Researcher: Which surface does this nanobody cover on its target, an archaeal SWIM-type domain-containing protein?

The target sequence is: MTTEEFKRNKRKVFKRIKSEEELDESLEKSIIEAYGSRGKRAIEVVKSGRVRRDKKRWFVQGREKEYEIVESHCSCYDYVLNIATGKADVDMCYHALAKNIQELLDMQ

The starting binder is: QLQLVESGGGLVQAGGSLRLSCTASGSLFGEGWFRQGPGKEREFVAYIFLRVGITYYADSVKGRFTISRDNAKNTLYLQMNSLKSEDTAVYYCAAVSRENPDPMVWGKGTRVTVSS

Co-folded model of the target and the binder:
């Protein structure tokens, strides 16, 4: 997927999340199309209730520890190794993606 | 606005050691080190997420480099031991500001040259 294709797909996905109150099958497929396996894992995190908010702070429960998410920043290996360096074609690890999805759903 | 000032770079023989410093002028969520070798893309070296103290290292530096902080001085360190010629690079401090967390803030870099 090219950078421009990703940006276009991301905009469509997040616009739909803003306008819809829940993740239906079609929206989930669009998330996976844009983010691949990170999209699939992020959906699993959201559905299993592993995103929590404590006032202005956001946290995502990983397998062994909880990660704090600030916009797209996460302290996980995937963020630091692949996202921050630009090696990945996407702009978020699955923890940060899950938080950003949940945040928009909560605004409804 | 967050400012990052690196120091401690220089010329060192293979097998030697250096300690890099990065002093921040603001509050941070996390910070770390990246490097860019001659003709290469910038690559991750080490990172610390301040609230929980989680640290990460690139495989190429594990066991040789140690990231740490002096929170009272708001200063990040990178202790580099057993240096190799492939560690030659400009080393950049990078941080996530608490006030303005996106984008990540980068220092100007400090040059490390490892001679054989």
């Amino acid at each position: 997927m090219t950078t421009e294709e990703f940006k276009r797909n991301k905009r469509k996905v997040f616009k739909r999340i803003k306008s819809e109150e829940e993740l239906d099958e079609s929206l989930e497929k669009s998330i996976i199309e844009a983010y691949g396996s990170r999209g699939k894992r992020a959906i699993e995190v959201v559905k299993s209730g592993r995103v929590r908010r404590d006032k202005k702070r956001w946290f995502v429960q990983g397998r062994e520890k909880e990660y704090e998410i600030v916009e797209s920043h996460c302290s996980c290996y995937d963020y630091v190794l692949n996202i921050a360096t630009g090696k990945a074609d996407v702009d978020m690890c699955y923890h940060a993606l899950a938080k950003n999805i949940q945040e928009l759903l909560d605004m409804q | 606005q967050l400012q990052l000032v690196e120091s401690g770079g220089g010329l060192v023989q293979a097998g030697g050691s250096l300690r890099l410093s990065c002093t921040a002028s603001g509050s941070l969520f996390g910070e770390g080190w990246f490097r860019q070798g001659p003709g290469k893309e910038r690559e991750f070296v080490a990172y610390i997420f301040l609230r929980v103290g989680i640290t990460y290292y690139a495989d190429s530096v594990k066991g040789r480099f140690t990231i740490s902080r002096d929170n009272a001085k708001n200063t990040l360190y990178l202790q580099m031991n057993s240096l190799k010629s492939e560690d030659t690079a400009v080393y950049y401090c990078a941080a996530v500001s608490r006030e303005n967390p996106d984008p990540m803030v980068w220092g100007k870099g400090t040059r490390v040259t490892v001679s054989s």

Modeller: It covers a short helix, the loops on either side and some nearby strand residues. Every structure here is computed, and each effect comes from comparing predicted interfaces, not from measurement. Numbering runs sequentially along each chain, with no antibody scheme.

At the start, binder F44 and Y47 rest on V80 in the target helix, binder F29 and F49 lie along the preceding loop, and binder R51 forms a salt bridge with target E68.

Researcher: What does the binder mutation F49Y do?

Modeller: F49 sits against target H73 and S75. The predicted effect is negative, so the starting design remains the current lead. The mutant cannot be placed reliably on the target, but I infer that the added hydroxyl may lack room or a hydrogen-bond partner.

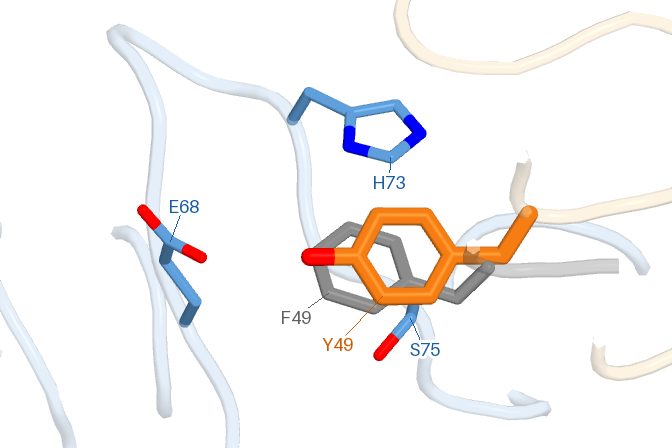
F49Y beside target E68, H73 and S75, with the old side chain gray, the new one orange and target residues blue. Dashes in these pictures mark polar contacts in a single prediction; the description keeps to bonds found in a majority of the models.

Researcher: And I54T?

Modeller: I54 only grazes target K65. Even so, the predicted effect is negative, and isoleucine stays. No dependable binding arrangement emerges, which such a marginal contact does not explain.

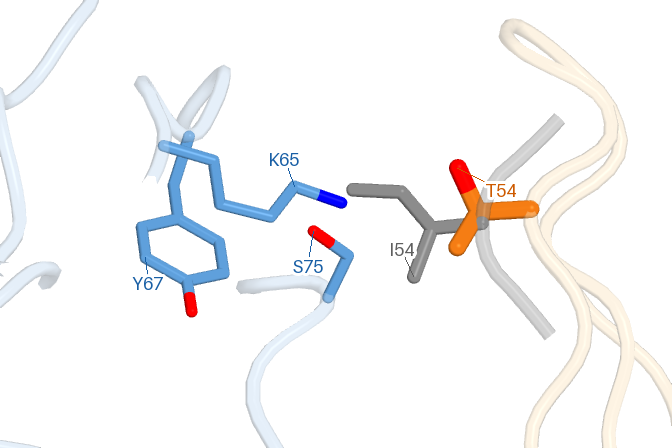
I54T with target K65, Y67 and S75.

Researcher: What happens with P103R?

Modeller: P103 has no consistent contact with the target. This mutation has a positive predicted effect, and the mutant becomes the current lead. R103 merely brushes target A84, but binder F49 now meets target Y79, and the backbone of binder P101 hydrogen-bonds to that same tyrosine. Packing is lost between binder R51 and target R57, and between binder V96 and target H73. Removing the rigid proline may let the binder loop settle differently.

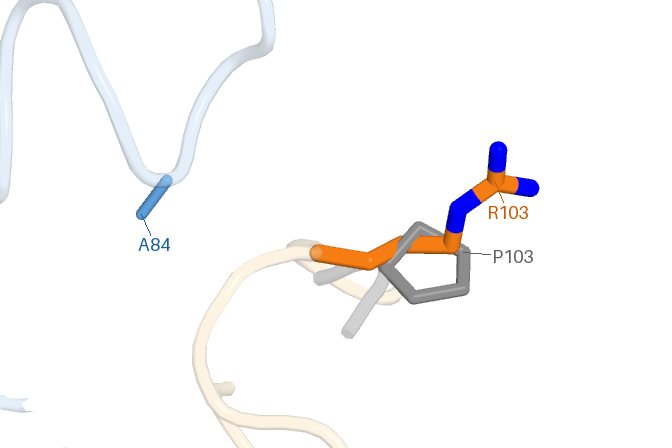
P103R near target A84, with the old binder laid onto the new pose.

Researcher: How about P101S, in the same loop?

Modeller: P101 bonds to target Y79 through its backbone. The predicted effect is neutral, and the mutation is not kept. Serine makes the same bond, which probably needs no particular side chain. Binder F49 loses contact with target Y79, and binder M104 with target T85, at no evident cost.

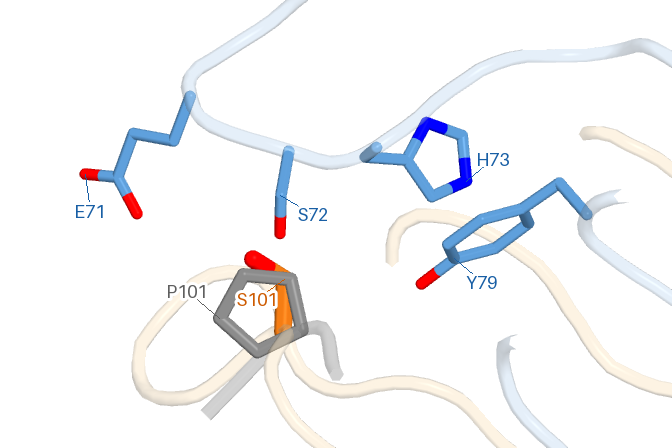
P101S with target E71, S72, H73 and Y79.

Researcher: What comes of V52D and M104F together?

Modeller: V52 just reaches target E68, while M104 lies against target A84 and T85, with a backbone-to-backbone hydrogen bond to A84. For the pair the predicted effect is positive, and both enter the current lead.

D52 has no lasting target contact. F104 retains the methionine's contacts and adds target V80. Elsewhere, binder Y47 gains a hydrogen bond to target H73 and binder R103 gains one to the backbone of target I83, while binder F49 leaves target Y79. The phenyl ring may cover the nonpolar end of the helix more fully, but neither mutation can be credited alone.

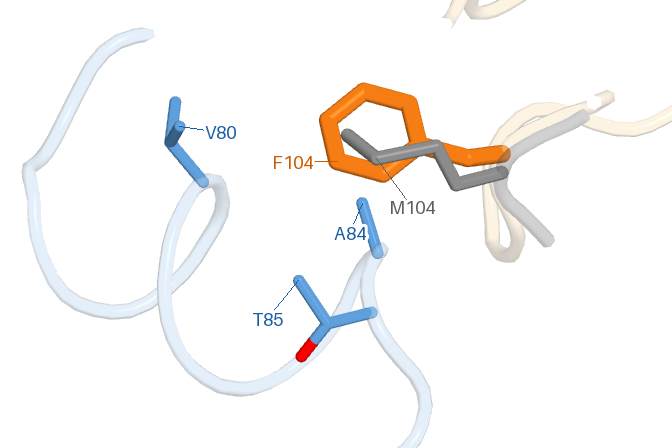
M104F with target V80, A84 and T85.

Researcher: What about Y47R?

Modeller: Y47 hydrogen-bonds to target H73 and rests on target V80. The predicted effect is strongly negative, so tyrosine stays. The mutant has no well-defined position on the target. A flexible, charged side chain is probably a poor substitute for a ring beside valine.

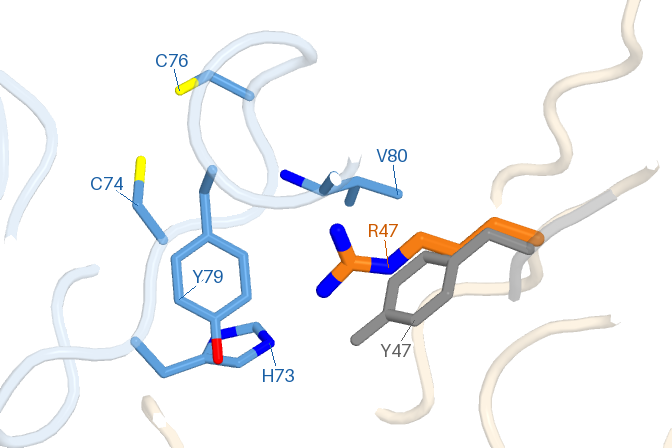
Y47R laid onto the earlier pose, with target H73, C74, C76, Y79 and V80.

Researcher: And D102S combined with F104P?

Modeller: D102 lies near target D91, another negative charge, and F104 covers target V80, A84 and T85. Together the mutations have a large negative predicted effect, and neither is kept. The modelled complex is too uncertain to show new contacts. Proline lacks both the aromatic ring and a backbone NH, so it could disrupt the packing and the bond to target A84, though the serine's share is unknown.

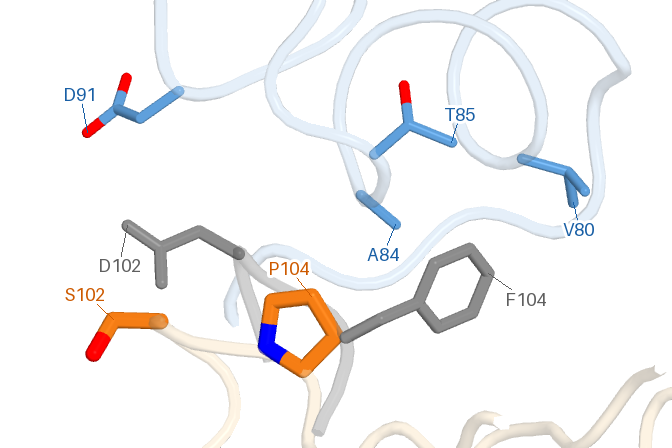
F104P and D102S laid onto the earlier pose, with target V80, A84, T85 and D91.

Researcher: How does R103Y fare?

Modeller: R103 bonds to the backbone of target I83 and touches target G86. The predicted effect is neutral, so the current lead retains arginine. Tyrosine keeps the G86 contact, meets target M1 and hydrogen-bonds to target T2, including its backbone. These contacts may offset the lost bond, suggesting that a positive charge is not essential here.

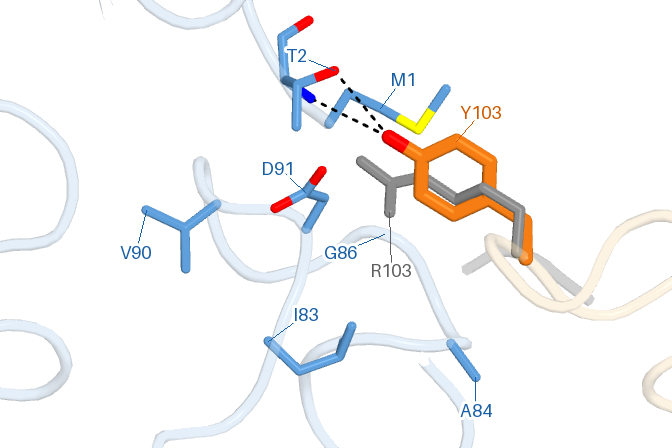
R103Y with target M1, T2, I83, A84 and G86 among the residues drawn.

Researcher: What does G30N do?

Modeller: G30 makes only glancing contact with target H73. The predicted effect is strongly negative, and glycine remains. No trustworthy placement is found. There may be no space for a side chain, or the binder loop may need a backbone shape that favors glycine.

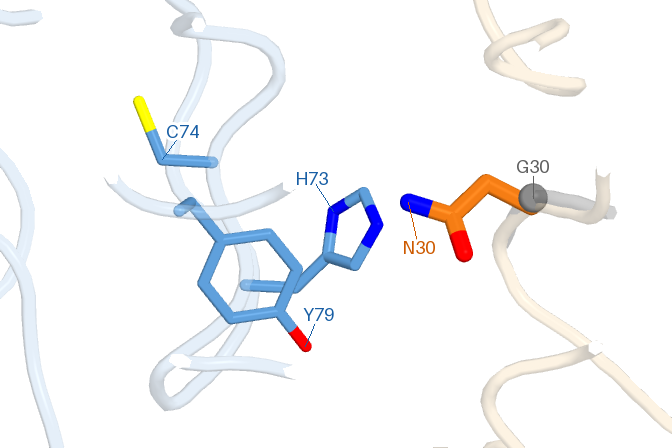
G30N with target H73, C74 and Y79.

Researcher: And F29Y with Y47L?

Modeller: F29 lies against target V70 and H73, and Y47 bridges target H73 and V80. The predicted effect is negative by a wide margin, and both mutations are dropped. Y29 trades target V70 for E71, to which it hydrogen-bonds, while still touching H73. L47 loses the H73 bond and hardly reaches V80, and binder V96 comes away from target Y79. Reduced nonpolar packing is a plausible cause, but the two mutations' effects cannot be separated.

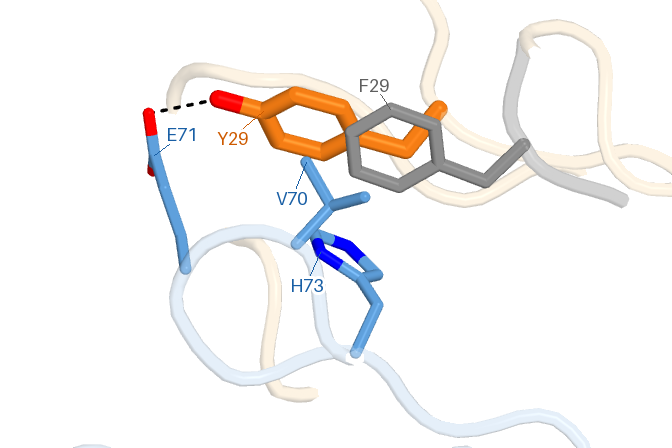
F29Y with target V70, E71 and H73.

Researcher: What about G30L with R103F?

Modeller: G30 skims target H73, while R103 contacts target G86 and the I83 backbone. This mutant has a strongly negative predicted effect and is set aside. Its position on the target is unresolved. Since position 103 tolerates tyrosine and position 30 does not tolerate asparagine, I suspect the leucine, although it is not tested alone.

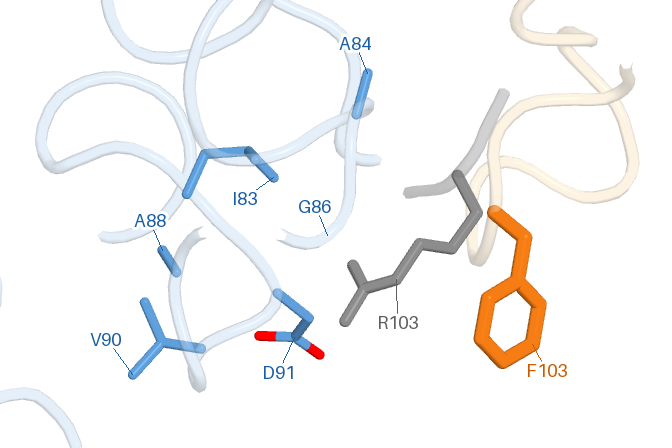
R103F laid onto the earlier pose, with target I83, A84, G86, A88, V90 and D91.

Researcher: What happens with F104V?

Modeller: F104 spans target V80, A84 and T85. The predicted effect is large and negative, so phenylalanine stays. There is no reliable complex to inspect. Valine is nonpolar but short and branched near the backbone, so it probably cannot fill the same space.

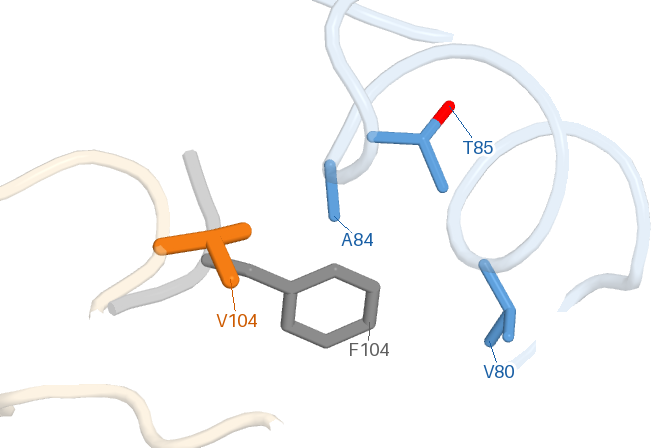
F104V laid onto the earlier pose, with target V80, A84 and T85.

Researcher: And F104D?

Modeller: This replaces the same ring on the same three target residues. Again the predicted effect is strongly negative, leaving the current lead unchanged. The mutant finds no convincing placement. Aspartate is short and would bring a charge to a largely nonpolar patch. Taken with valine, it suggests a need for both reach and nonpolar character.

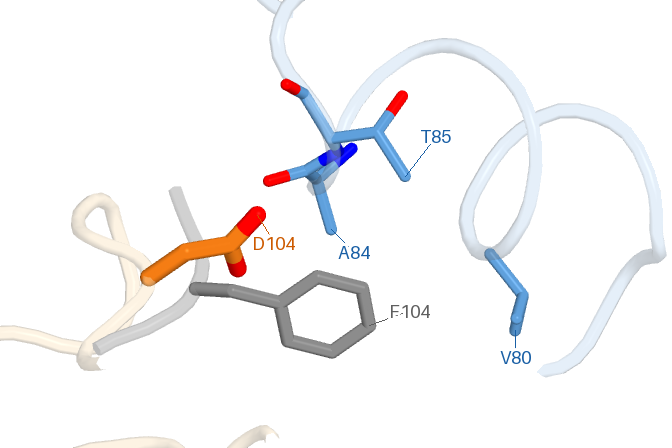
F104D laid onto the earlier pose, with target V80, A84 and T85.

Researcher: How does Y47S fare?

Modeller: Y47 supplies a hydrogen bond to target H73 and packing against target V80. Serine has a strongly negative predicted effect and is not adopted. Its contacts are uncertain, as is the whole complex. It keeps a hydroxyl, but is presumably too short to do either of the tyrosine's jobs.

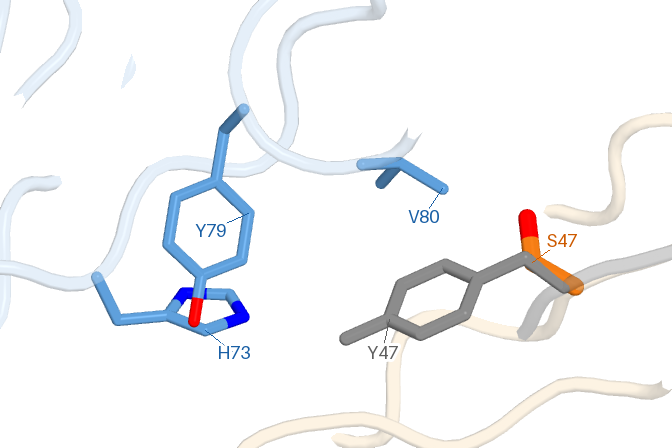
Y47S laid onto the earlier pose, with target H73, Y79 and V80.

Researcher: What does R98W do?

Modeller: In the current lead, R98 has only a faint contact with target E71. The predicted effect is neutral, and arginine stays. Tryptophan finds no regular partner on the target, so its bulk probably lies clear of the interface.

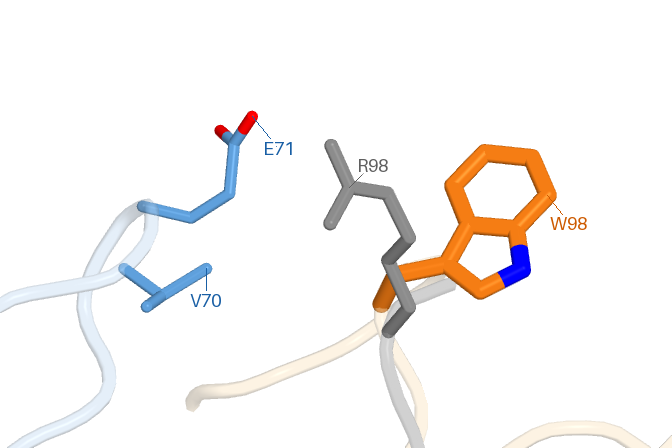
R98W with target V70 and E71.

Researcher: What about Y47K?

Modeller: The tyrosine's partners are still target H73 and V80. The predicted effect is strongly negative, so the mutation is discarded. No clear binding arrangement appears. With arginine, serine and lysine all faring badly, the site seems to favor a ring that can pack while presenting a hydrogen-bonding group.

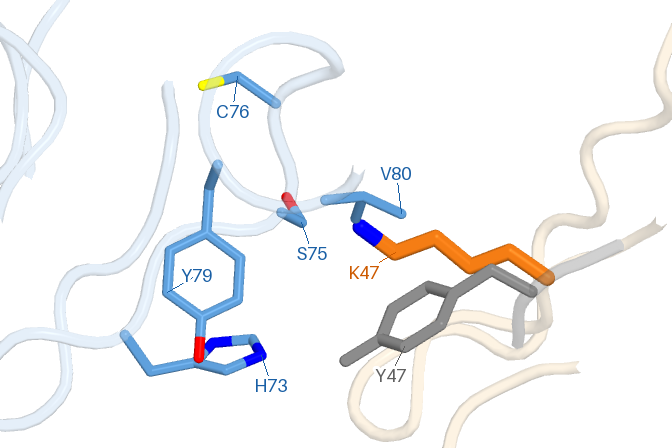
Y47K laid onto the earlier pose, with target H73, S75, C76, Y79 and V80.

Researcher: And F29I?

Modeller: F29 rests on V70 and H73 in the target loop. Here the predicted effect is strongly positive, and this mutant becomes the current lead. Isoleucine touches the same two residues, and binder F49 now reaches target V70 as well. A smaller nonpolar side chain may let its neighbors fit more closely, though the contacts only partly explain so large a gain.

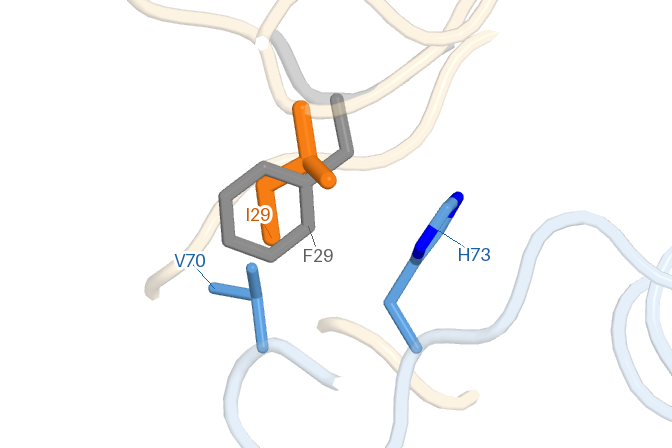
F29I with target V70 and H73.

Researcher: What happens with Y56R?

Modeller: Y56 hydrogen-bonds to target K65 and S75 and lies against S75. The predicted effect is neutral, so tyrosine is retained. Arginine bonds to the backbone of target S75 and meets target Y77, but brings its positive charge near target K65. Binder F49 also loses contact with target E68. The gains and losses may roughly cancel.

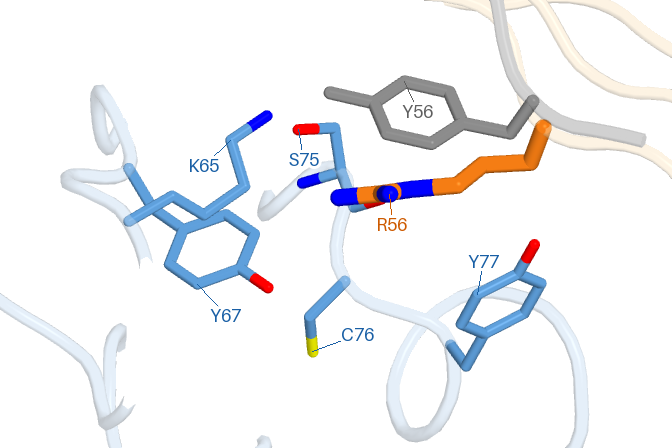
Y56R with target K65, Y67, S75, C76 and Y77.

Researcher: Which design is best overall?

Modeller: The one carrying F29I, V52D, P103R and M104F. It is predicted to be far better than the start, and its interface is modelled with confidence.

Its sequence is: QLQLVESGGGLVQAGGSLRLSCTASGSLIGEGWFRQGPGKEREFVAYIFLRDGITYYADSVKGRFTISRDNAKNTLYLQMNSLKSEDTAVYYCAAVSRENPDRFVWGKGTRVTVSS

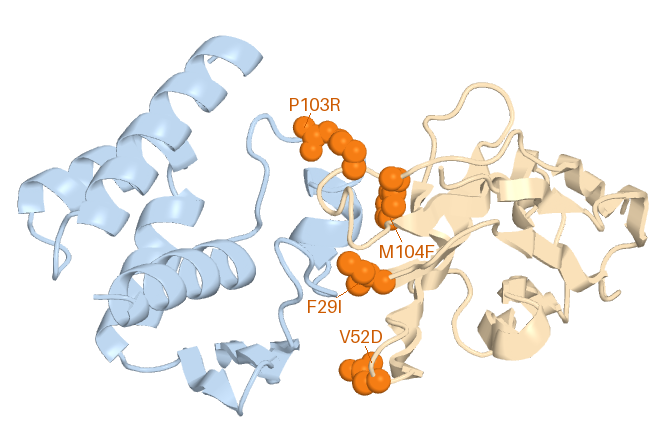
The whole final complex, with the target pale blue, the binder pale orange and side chains that differ from the start as orange spheres.

Researcher: So what does this target want from a binder?

Modeller: The predictions favor well-fitted nonpolar side chains on two patches. At target V70 and H73, they prefer isoleucine to phenylalanine at binder position 29, with phenylalanine at 49 and glycine at 30. At target V80, A84 and T85, they favor a large nonpolar residue such as phenylalanine at binder position 104, with its backbone free to bond to A84. Binder Y47 links the patches, and every mutant replacing it fares far worse.

Binder F34, F44 and W106 add packing, and in the final model binder R51 and R98 form salt bridges with target E68 and E71, respectively. Of these, only R98 is varied, and it appears dispensable. Binder positions 56 and 101 each tolerate a substitution too, and position 103 does better with arginine than proline, with tyrosine about equal to arginine.

The predictions argue against adding a side chain at binder position 30, placing short or charged residues at 47 or 104, adding a hydroxyl at 49, or exchanging I54 for threonine.